# Swapping side chains on a nanobody against a hydrogenase expression/formation protein

The target, from Pseudomonadota: MNADTPSPSLRRLLQMPGIAALGQDDVEGFTAHGLTALFFTGNPTRYPEIDDLAVVLPELLKEFPDKFRVGVIDPDVERKLAVRFKVSVRPTLLFLRDGAVVLSLPRMRDWAVYIEEINKILSPERAA

The starting nanobody: QVQLVESGGGLVQAGGSLRLSCAASGRTSDIAMYGWFRQAPGKEREFVAVVFLASGRTDYAHSVKGRFTISRDNAKNTVYLQMNSLKPEDTAVYYCAVISIDESGHEEDYWGQGTQVTVSS

Modelled complex:
Amino acid sequence: MNADTPSPSLRRLLQMPGIAALGQDDVEGFTAHGLTALFFTGNPTRYPEIDDLAVVLPELLKEFPDKFRVGVIDPDVERKLAVRFKVSVRPTLLFLRDGAVVLSLPRMRDWAVYIEEINKILSPERAA
Amino acid sequence: QVQLVESGGGLVQAGGSLRLSCAASGRTSDIAMYGWFRQAPGKEREFVAVVFLASGRTDYAHSVKGRFTISRDNAKNTVYLQMNSLKPEDTAVYYCAVISIDESGHEEDYWGQGTQVTVSS
Repeated sequence: MNADTPSPSLRRLLQMPGIAALGQDDVEGFTAHGLTALFFTGNPTRYPEIDDLAVVLPELLKEFPDKFRVGVIDPDVERKLAVRFKVSVRPTLLFLRDGAVVLSLPRMRDWAVYIEEINKILSPERAA
Repeated sequence: QVQLVESGGGLVQAGGSLRLSCAASGRTSDIAMYGWFRQAPGKEREFVAVVFLASGRTDYAHSVKGRFTISRDNAKNTVYLQMNSLKPEDTAVYYCAVISIDESGHEEDYWGQGTQVTVSS
């Protein structure tokens, strides 16, 4: 299996401005401040829903402009980071606020679920 | 380049059914997803249904879930929207859309011309 070759959908995502490609040493600094989302990709040949989320994620960013930053986990270190963050399912979109996990969305979800869950973590009542 | 042609719209009484088709032609091998959207007079265009080609997963707007079904025929490069239990509020122009992503990661979005669906009471 050629796990080192990104799918077309992942290749598109990684070429977009504002999307960070993260190695293991990048993640702590990336997630330390503000709201960030980590995209755990795994092997899209085995888990084709990874490509579904890769197609959808830019649309989510458009829906929440300037509300969070996105990092895609480098495939070379993805398994190690998944153990660290206790991510057992791919794809997973993991949100952290100031370095602490605040939302985990394993598997591909319906659009409405992403909208509802992200709105919940953006609510001022939760921040107080 | 992808061309999309919708068909199957028309006038139908409430409670009836219609099946919309969207035939894709051109460079169809790069299509990553098909979607159906609709726009009623004086309203913004809204999402109706999507199918993702990588997984086969579908998703629906809450207003149509259980009544509408998106499906595809890969051999014909055609996607369908089966619309059952139609209501007057389903009256709109229905648009087919695709996201195409080539091997280099270059994306293009394509839209059809739209097909009118009118549901009378």

The target site spans helical residues, including Pro8, Ser9, Arg12, Pro48, Glu49, Asp52, Val55, Val56, Glu59 and Trp111, and a loop bearing Met108, Arg109 and Asp110. Numbering runs sequentially along each chain, without an antibody scheme.

Every structure and change in binding here is computed, not measured. Each trial modifies the template, the best design so far, and is compared with it. Swapped residues are always the binder's.

## Trial 1: Asp59 to Glu, Ser104 to Glu

Asp59 in CDR2 lies against the target's Asp110 and hydrogen-bonds to its Trp111 backbone. Ser104 in CDR3 makes a backbone hydrogen bond with target Gln15. The pair is far inferior by the score. No reliable pose emerges, and either swap could be responsible.

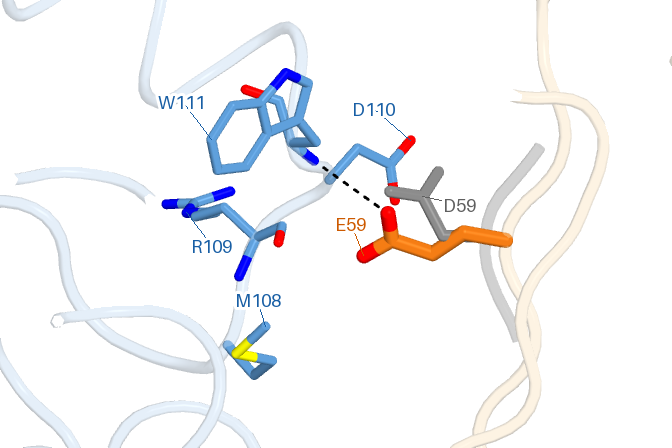
Asp59 to Glu near Asp110 and Trp111, with the old side chain gray, the new one orange and target residues blue. Throughout, dashed lines are the polar contacts of just the one model drawn; a bond that most other predictions lack is treated as absent in the text.

## Trial 2: Arg57 to Tyr, Gly105 to Ala, His106 to Arg

Arg57 in CDR2 forms salt bridges with the target's Glu49 and Asp110 and rests on its Met108 and Arg109. In CDR3, Gly105 grazes the target around Arg12, while His106 has no lasting contact. By the score, this variant is far inferior. Its placement is uncertain, leaving the cause open.

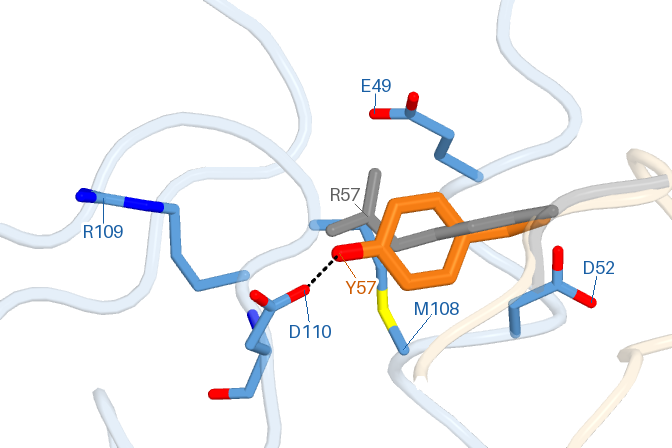
Arg57 to Tyr beside target Glu49, Met108 and Asp110.

## Trial 3: Arg57 to Met, Glu103 to Tyr

Arg57 bridges two target acids, and the backbone of Glu103 in CDR3 hydrogen-bonds to target Arg11. The result is far inferior, with no dependable pose. Methionine cannot form salt bridges, which may contribute.

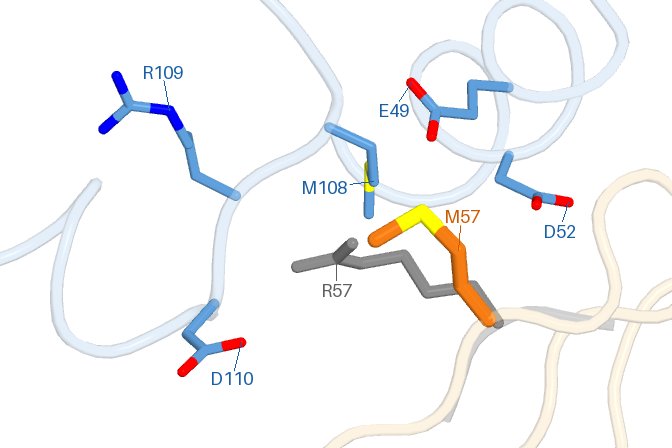
Arg57 to Met near target Glu49 and Asp110.

## Trial 4: Ile99 to Phe

Ile99 in CDR3 only brushes the target's Val55. The score rates phenylalanine far inferior, and the complex becomes uncertain. A rigid ring may be too bulky here.

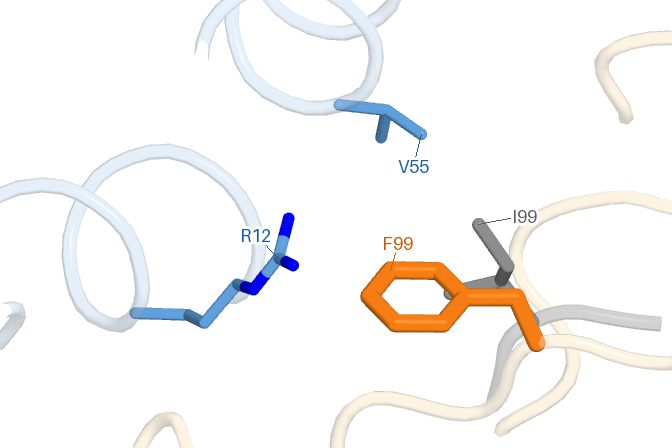
Ile99 to Phe with target Arg12 and Val55.

## Trial 5: Thr58 to Leu, Asp109 to Lys

Thr58 in CDR2 skims the target's Asp110, and Asp109 in CDR3 has no regular partner. This design is superior by the score and becomes the template. Leu58 remains peripheral, while Lys109 forms a salt bridge with target Glu59, despite the like charge of target Lys62 nearby. That bridge is the likelier explanation, though neither swap is tested alone.

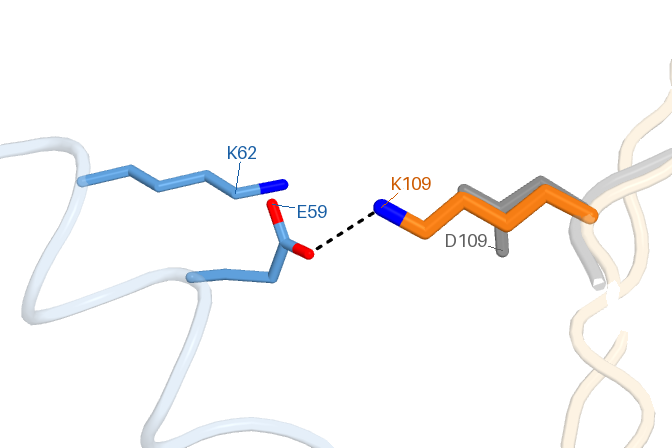
Asp109 to Lys beside target Glu59 and Lys62.

## Trial 6: Met33 to Glu

Met33 in CDR1 lightly touches the target's Val55. Glutamate proves far inferior by the score and yields no trustworthy pose. A negative charge probably suits neither the valine nor the acidic helix carrying it.

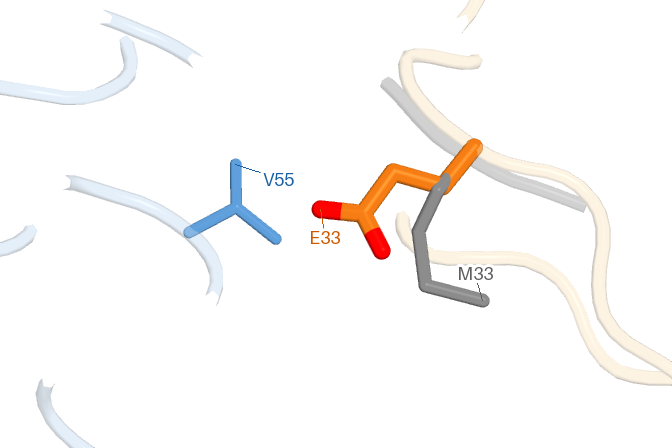
Met33 to Glu near target Val55, laid onto the earlier pose.

## Trial 7: Ser55 to Leu

Ser55 in CDR2 nestles against the target's Pro48 and Glu49 and hydrogen-bonds to its Asp52. With leucine, the design is far inferior and cannot be placed reliably. The spot likely needs a small side chain with a hydrogen-bond donor.

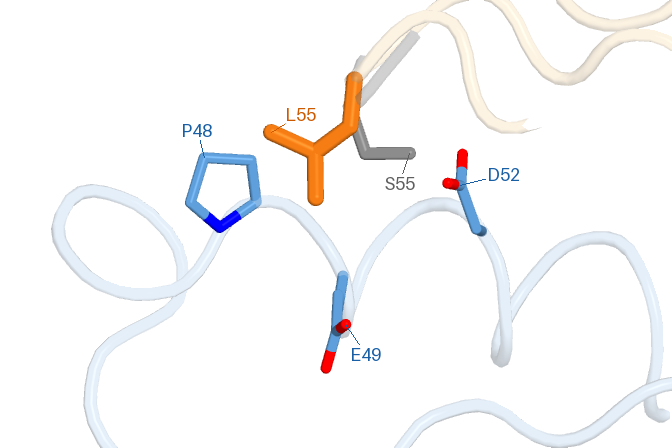
Ser55 to Leu among target Pro48, Glu49 and Asp52.

## Trial 8: Ser55 to Ile, Ile99 to Tyr

Ser55 bonds to target Asp52, while Ile99 grazes target Val55. The score again gives a far inferior result, without a clear pose. Both swaps resemble earlier single losses, so either might suffice.

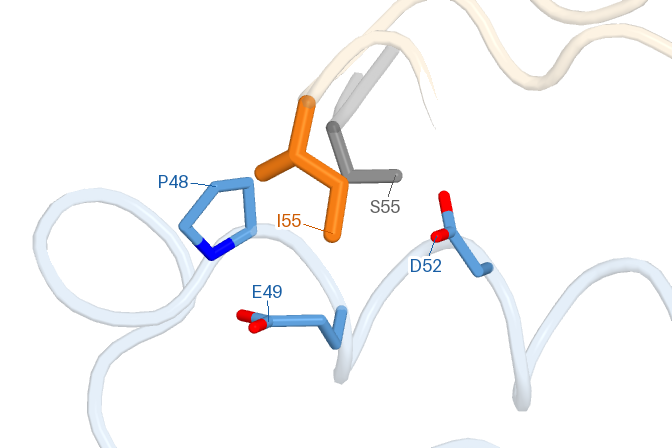
Ser55 to Ile near target Pro48, Glu49 and Asp52, laid onto the earlier pose.

## Trial 9: Arg57 to Gln, Gly105 to Asn

In this template, Arg57 pairs with target Asp110, lies along Met108 and Arg109, and hydrogen-bonds to the Met108 backbone. Gly105 scarcely meets the target. The combination is far inferior by the score and has no settled pose. Glutamine's shorter reach and missing charge may matter, but the swaps cannot be separated.

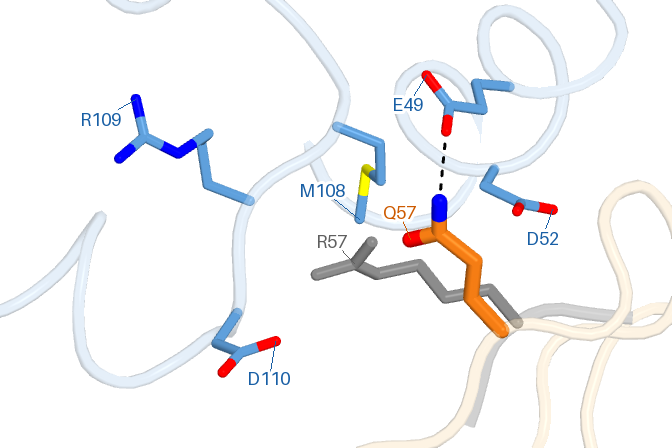
Arg57 to Gln beside target Met108, Arg109 and Asp110.

## Trial 10: Gly105 to Asp

Gly105 sits at the fringe of the target's Pro8, Arg11, Arg12 and Gln15. Aspartate is superior by the score and joins the template.

Asp105 itself makes no lasting contact, but its neighbors shift. Ile99 now packs against target Val55 and Glu59, and Glu103 trades its backbone bond to target Arg11 for a salt bridge. Ser104 loses its bond to target Gln15, and Glu107 its packing on target Arg12. Replacing flexible glycine may favor a different CDR3 shape.

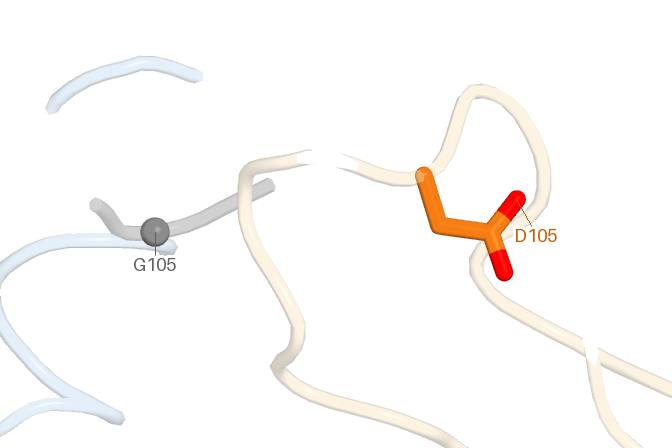
Gly105 to Asp, with the old binder laid onto the new pose and no target residue close enough to draw.

## Trial 11: Ser55 to Leu, Arg57 to Val, Ile101 to Leu

Ser55 and Arg57 engage the target's Asp52, Glu49 and Asp110, while Ile101 in CDR3 rests on its Pro8, Ser9 and Arg12. By the score, the trio is far inferior, and no convincing pose appears. Leu55, already costly alone, could account for that.

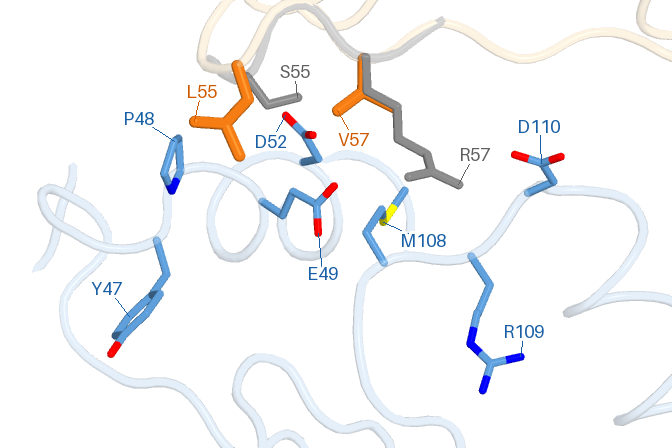
Arg57 to Val and Ser55 to Leu near target Glu49, Asp52 and Asp110, laid onto the earlier pose.

## Trial 12: Ile99 to Leu, Ile101 to Leu, Glu108 to Leu

Ile99 packs against target Val55 and Glu59, and Ile101 against Pro8, Ser9 and Arg12. Glu108 in CDR3 forms a salt bridge with that arginine, touches target Met16 and sits near Glu59. This variant is inferior by the score. Leu101 keeps the same partners, Leu99 retains only Val55, and Leu108 merely leans on Arg12. The lost bridge and reduced packing are both plausible causes.

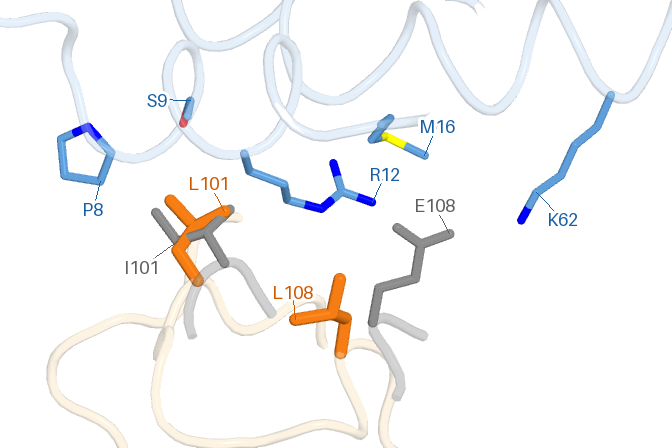
Ile101 to Leu and Glu108 to Leu with target Pro8, Ser9, Arg12 and Met16.

## Trial 13: Asp59 to Asn

Asp59 bonds to the target's Trp111 backbone, close to the like charge of Asp110. The score finds asparagine far inferior, and the pose becomes unreliable. Although the amide removes a repulsion, it is a weaker hydrogen-bond acceptor. Together with trial 1, this suggests a need for a short carboxylate.

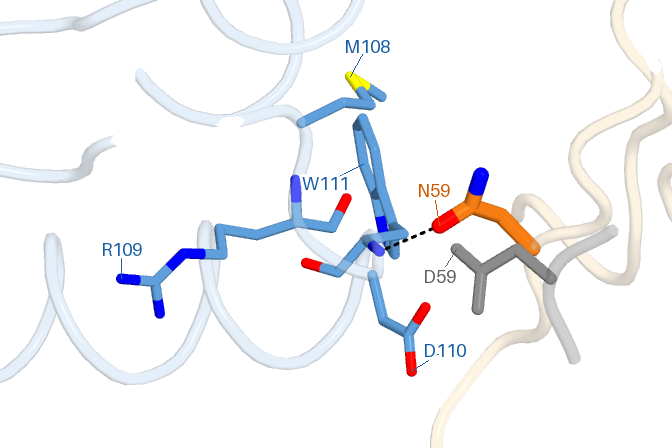
Asp59 to Asn beside target Asp110 and Trp111.

## Trial 14: Phe52 to Arg, Ser55 to Asp, Leu58 to Glu

Phe52 in CDR2 covers the target's Asp52, Val56 and Met108. Ser55 bonds to that aspartate, and Leu58 skims target Asp110. The outcome is far inferior by the score, with no credible pose. Losing the ring could hurt, as could adding acids beside target acids.

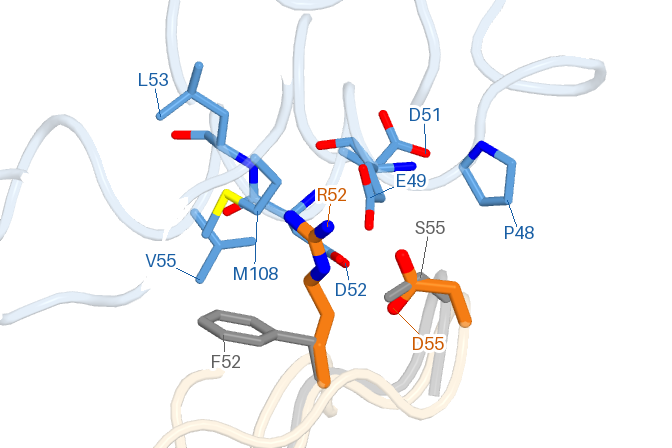
Phe52 to Arg and Ser55 to Asp near target Glu49, Asp52 and Met108, laid onto the earlier pose.

## Trial 15: Arg57 to Tyr

Arg57 bridges the target's Glu49 and Asp110 and lies along its Met108 and Arg109. Tyrosine alone is far inferior by the score.

Tyr57 keeps the packing and hydrogen-bonds to Asp110's side chain and backbone, but both salt bridges disappear. In CDR3, Glu103 and Glu108 also lose their bridges to target Arg11 and Arg12. These losses may outweigh the gains, which include Phe52 reaching target Val55 and Ala54 bonding to target Asp52.

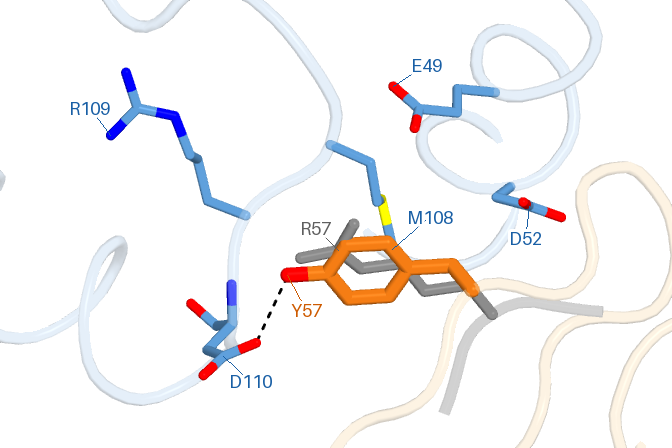
Arg57 to Tyr with target Glu49, Met108, Arg109 and Asp110.

## Trial 16: Phe52 to Leu, Arg57 to Ser, Ser100 to Asp

Phe52 and Arg57 both rest on target Met108, while Ser100 in CDR3 grazes target Arg12. The score puts this design down as far inferior, and its docking is uncertain. Shrinking two large side chains may leave Met108 poorly covered.

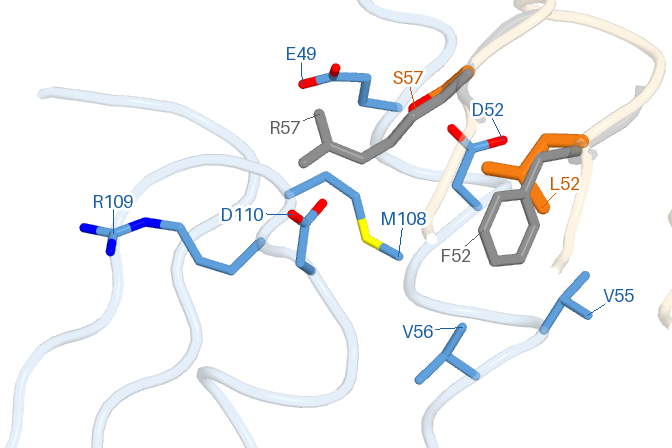
Arg57 to Ser and Phe52 to Leu near target Val56, Met108 and Asp110, laid onto the earlier pose.

## Trial 17: Arg57 to Tyr, Glu103 to Pro, Glu108 to Asp

All three original residues form salt bridges with the target: Arg57 with Glu49 and Asp110, Glu103 with Arg11, and Glu108 with Arg12. Superior by the score, this combination becomes the template.

Tyr57 makes the same contacts as in trial 15, and Phe52 and Ala54 again gain contacts. This time, however, Asp108 holds the bridge to Arg12. Pro103 has no persistent partner but may stiffen CDR3. Tyrosine evidently depends on one or both accompanying swaps.

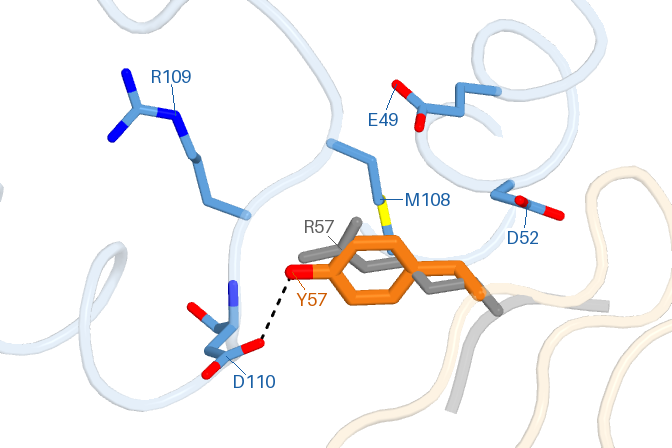
Arg57 to Tyr beside target Met108, Arg109 and Asp110.

## Trial 18: Ala54 to Met, Tyr57 to Arg, Lys109 to Tyr

Ala54 in CDR2 touches target Pro48 and bonds through its backbone to Asp52. Tyr57 holds the target's Met108 to Asp110 loop, and Lys109 pairs with target Glu59. By the score, the variant is far inferior.

Arg57 regains both salt bridges, but Met54 makes only glancing contact, and Tyr109 offers Glu59 a hydrogen bond and packing without a charge. Phe52 and Ser55 also lose contacts. Methionine may crowd CDR2, though its effect is not isolated.

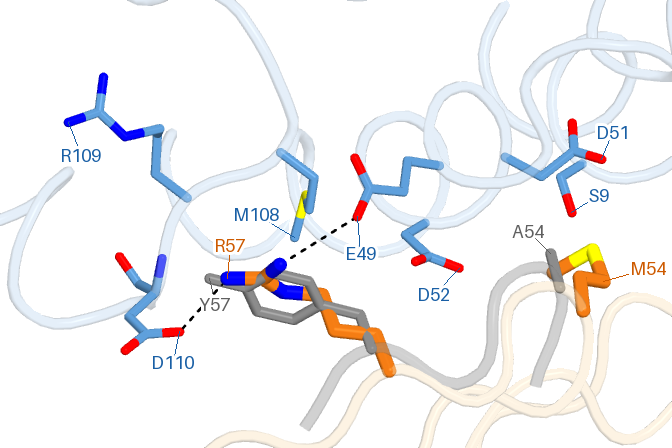
Tyr57 to Arg and Ala54 to Met near target Glu49, Asp52 and Asp110.

## The resulting design

The best design comes from trial 17 and carries Tyr57, Leu58, Pro103, Asp105, Asp108 and Lys109. It is far superior to the start by the score, with a confidently predicted interface.

Its sequence: QVQLVESGGGLVQAGGSLRLSCAASGRTSDIAMYGWFRQAPGKEREFVAVVFLASGYLDYAHSVKGRFTISRDNAKNTVYLQMNSLKPEDTAVYYCAVISIDPSDHEDKYWGQGTQVTVSS

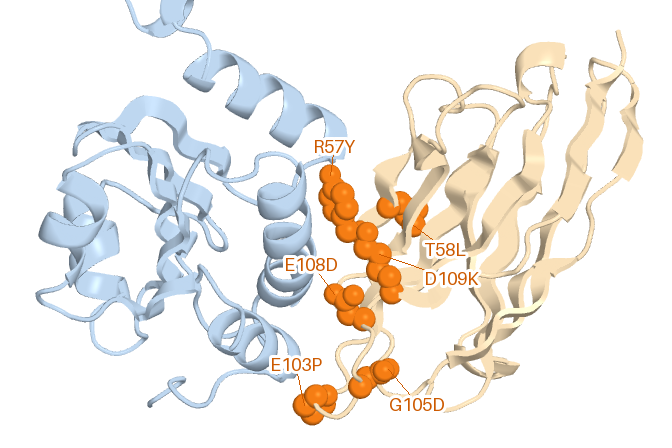
The final complex, target pale blue and binder pale orange, with side chains that differ from the start as orange spheres.

## What this target wants

The predictions favor a closely fitted CDR2. Aromatic Phe52 covers the target's Val55, Val56 and Met108, small Ala54 and Ser55 meet its Pro48 and Asp52, and Asp59 bonds to its Trp111 backbone. Position 57 suits a large hydrogen-bonding side chain against the target loop: arginine, or tyrosine when accompanied by the trial 17 swaps in CDR3. Framework Lys65 adds a salt bridge to target Asp110.

In CDR3, they favor isoleucines at 99 and 101 for packing, an acid at 108 facing target Arg12, and lysine at 109 facing target Glu59. Aspartate at 105 seems to help indirectly.

They disfavor bulky hydrophobic residues at 55, aromatic rings at 99, glutamate at 33 and asparagine at 59.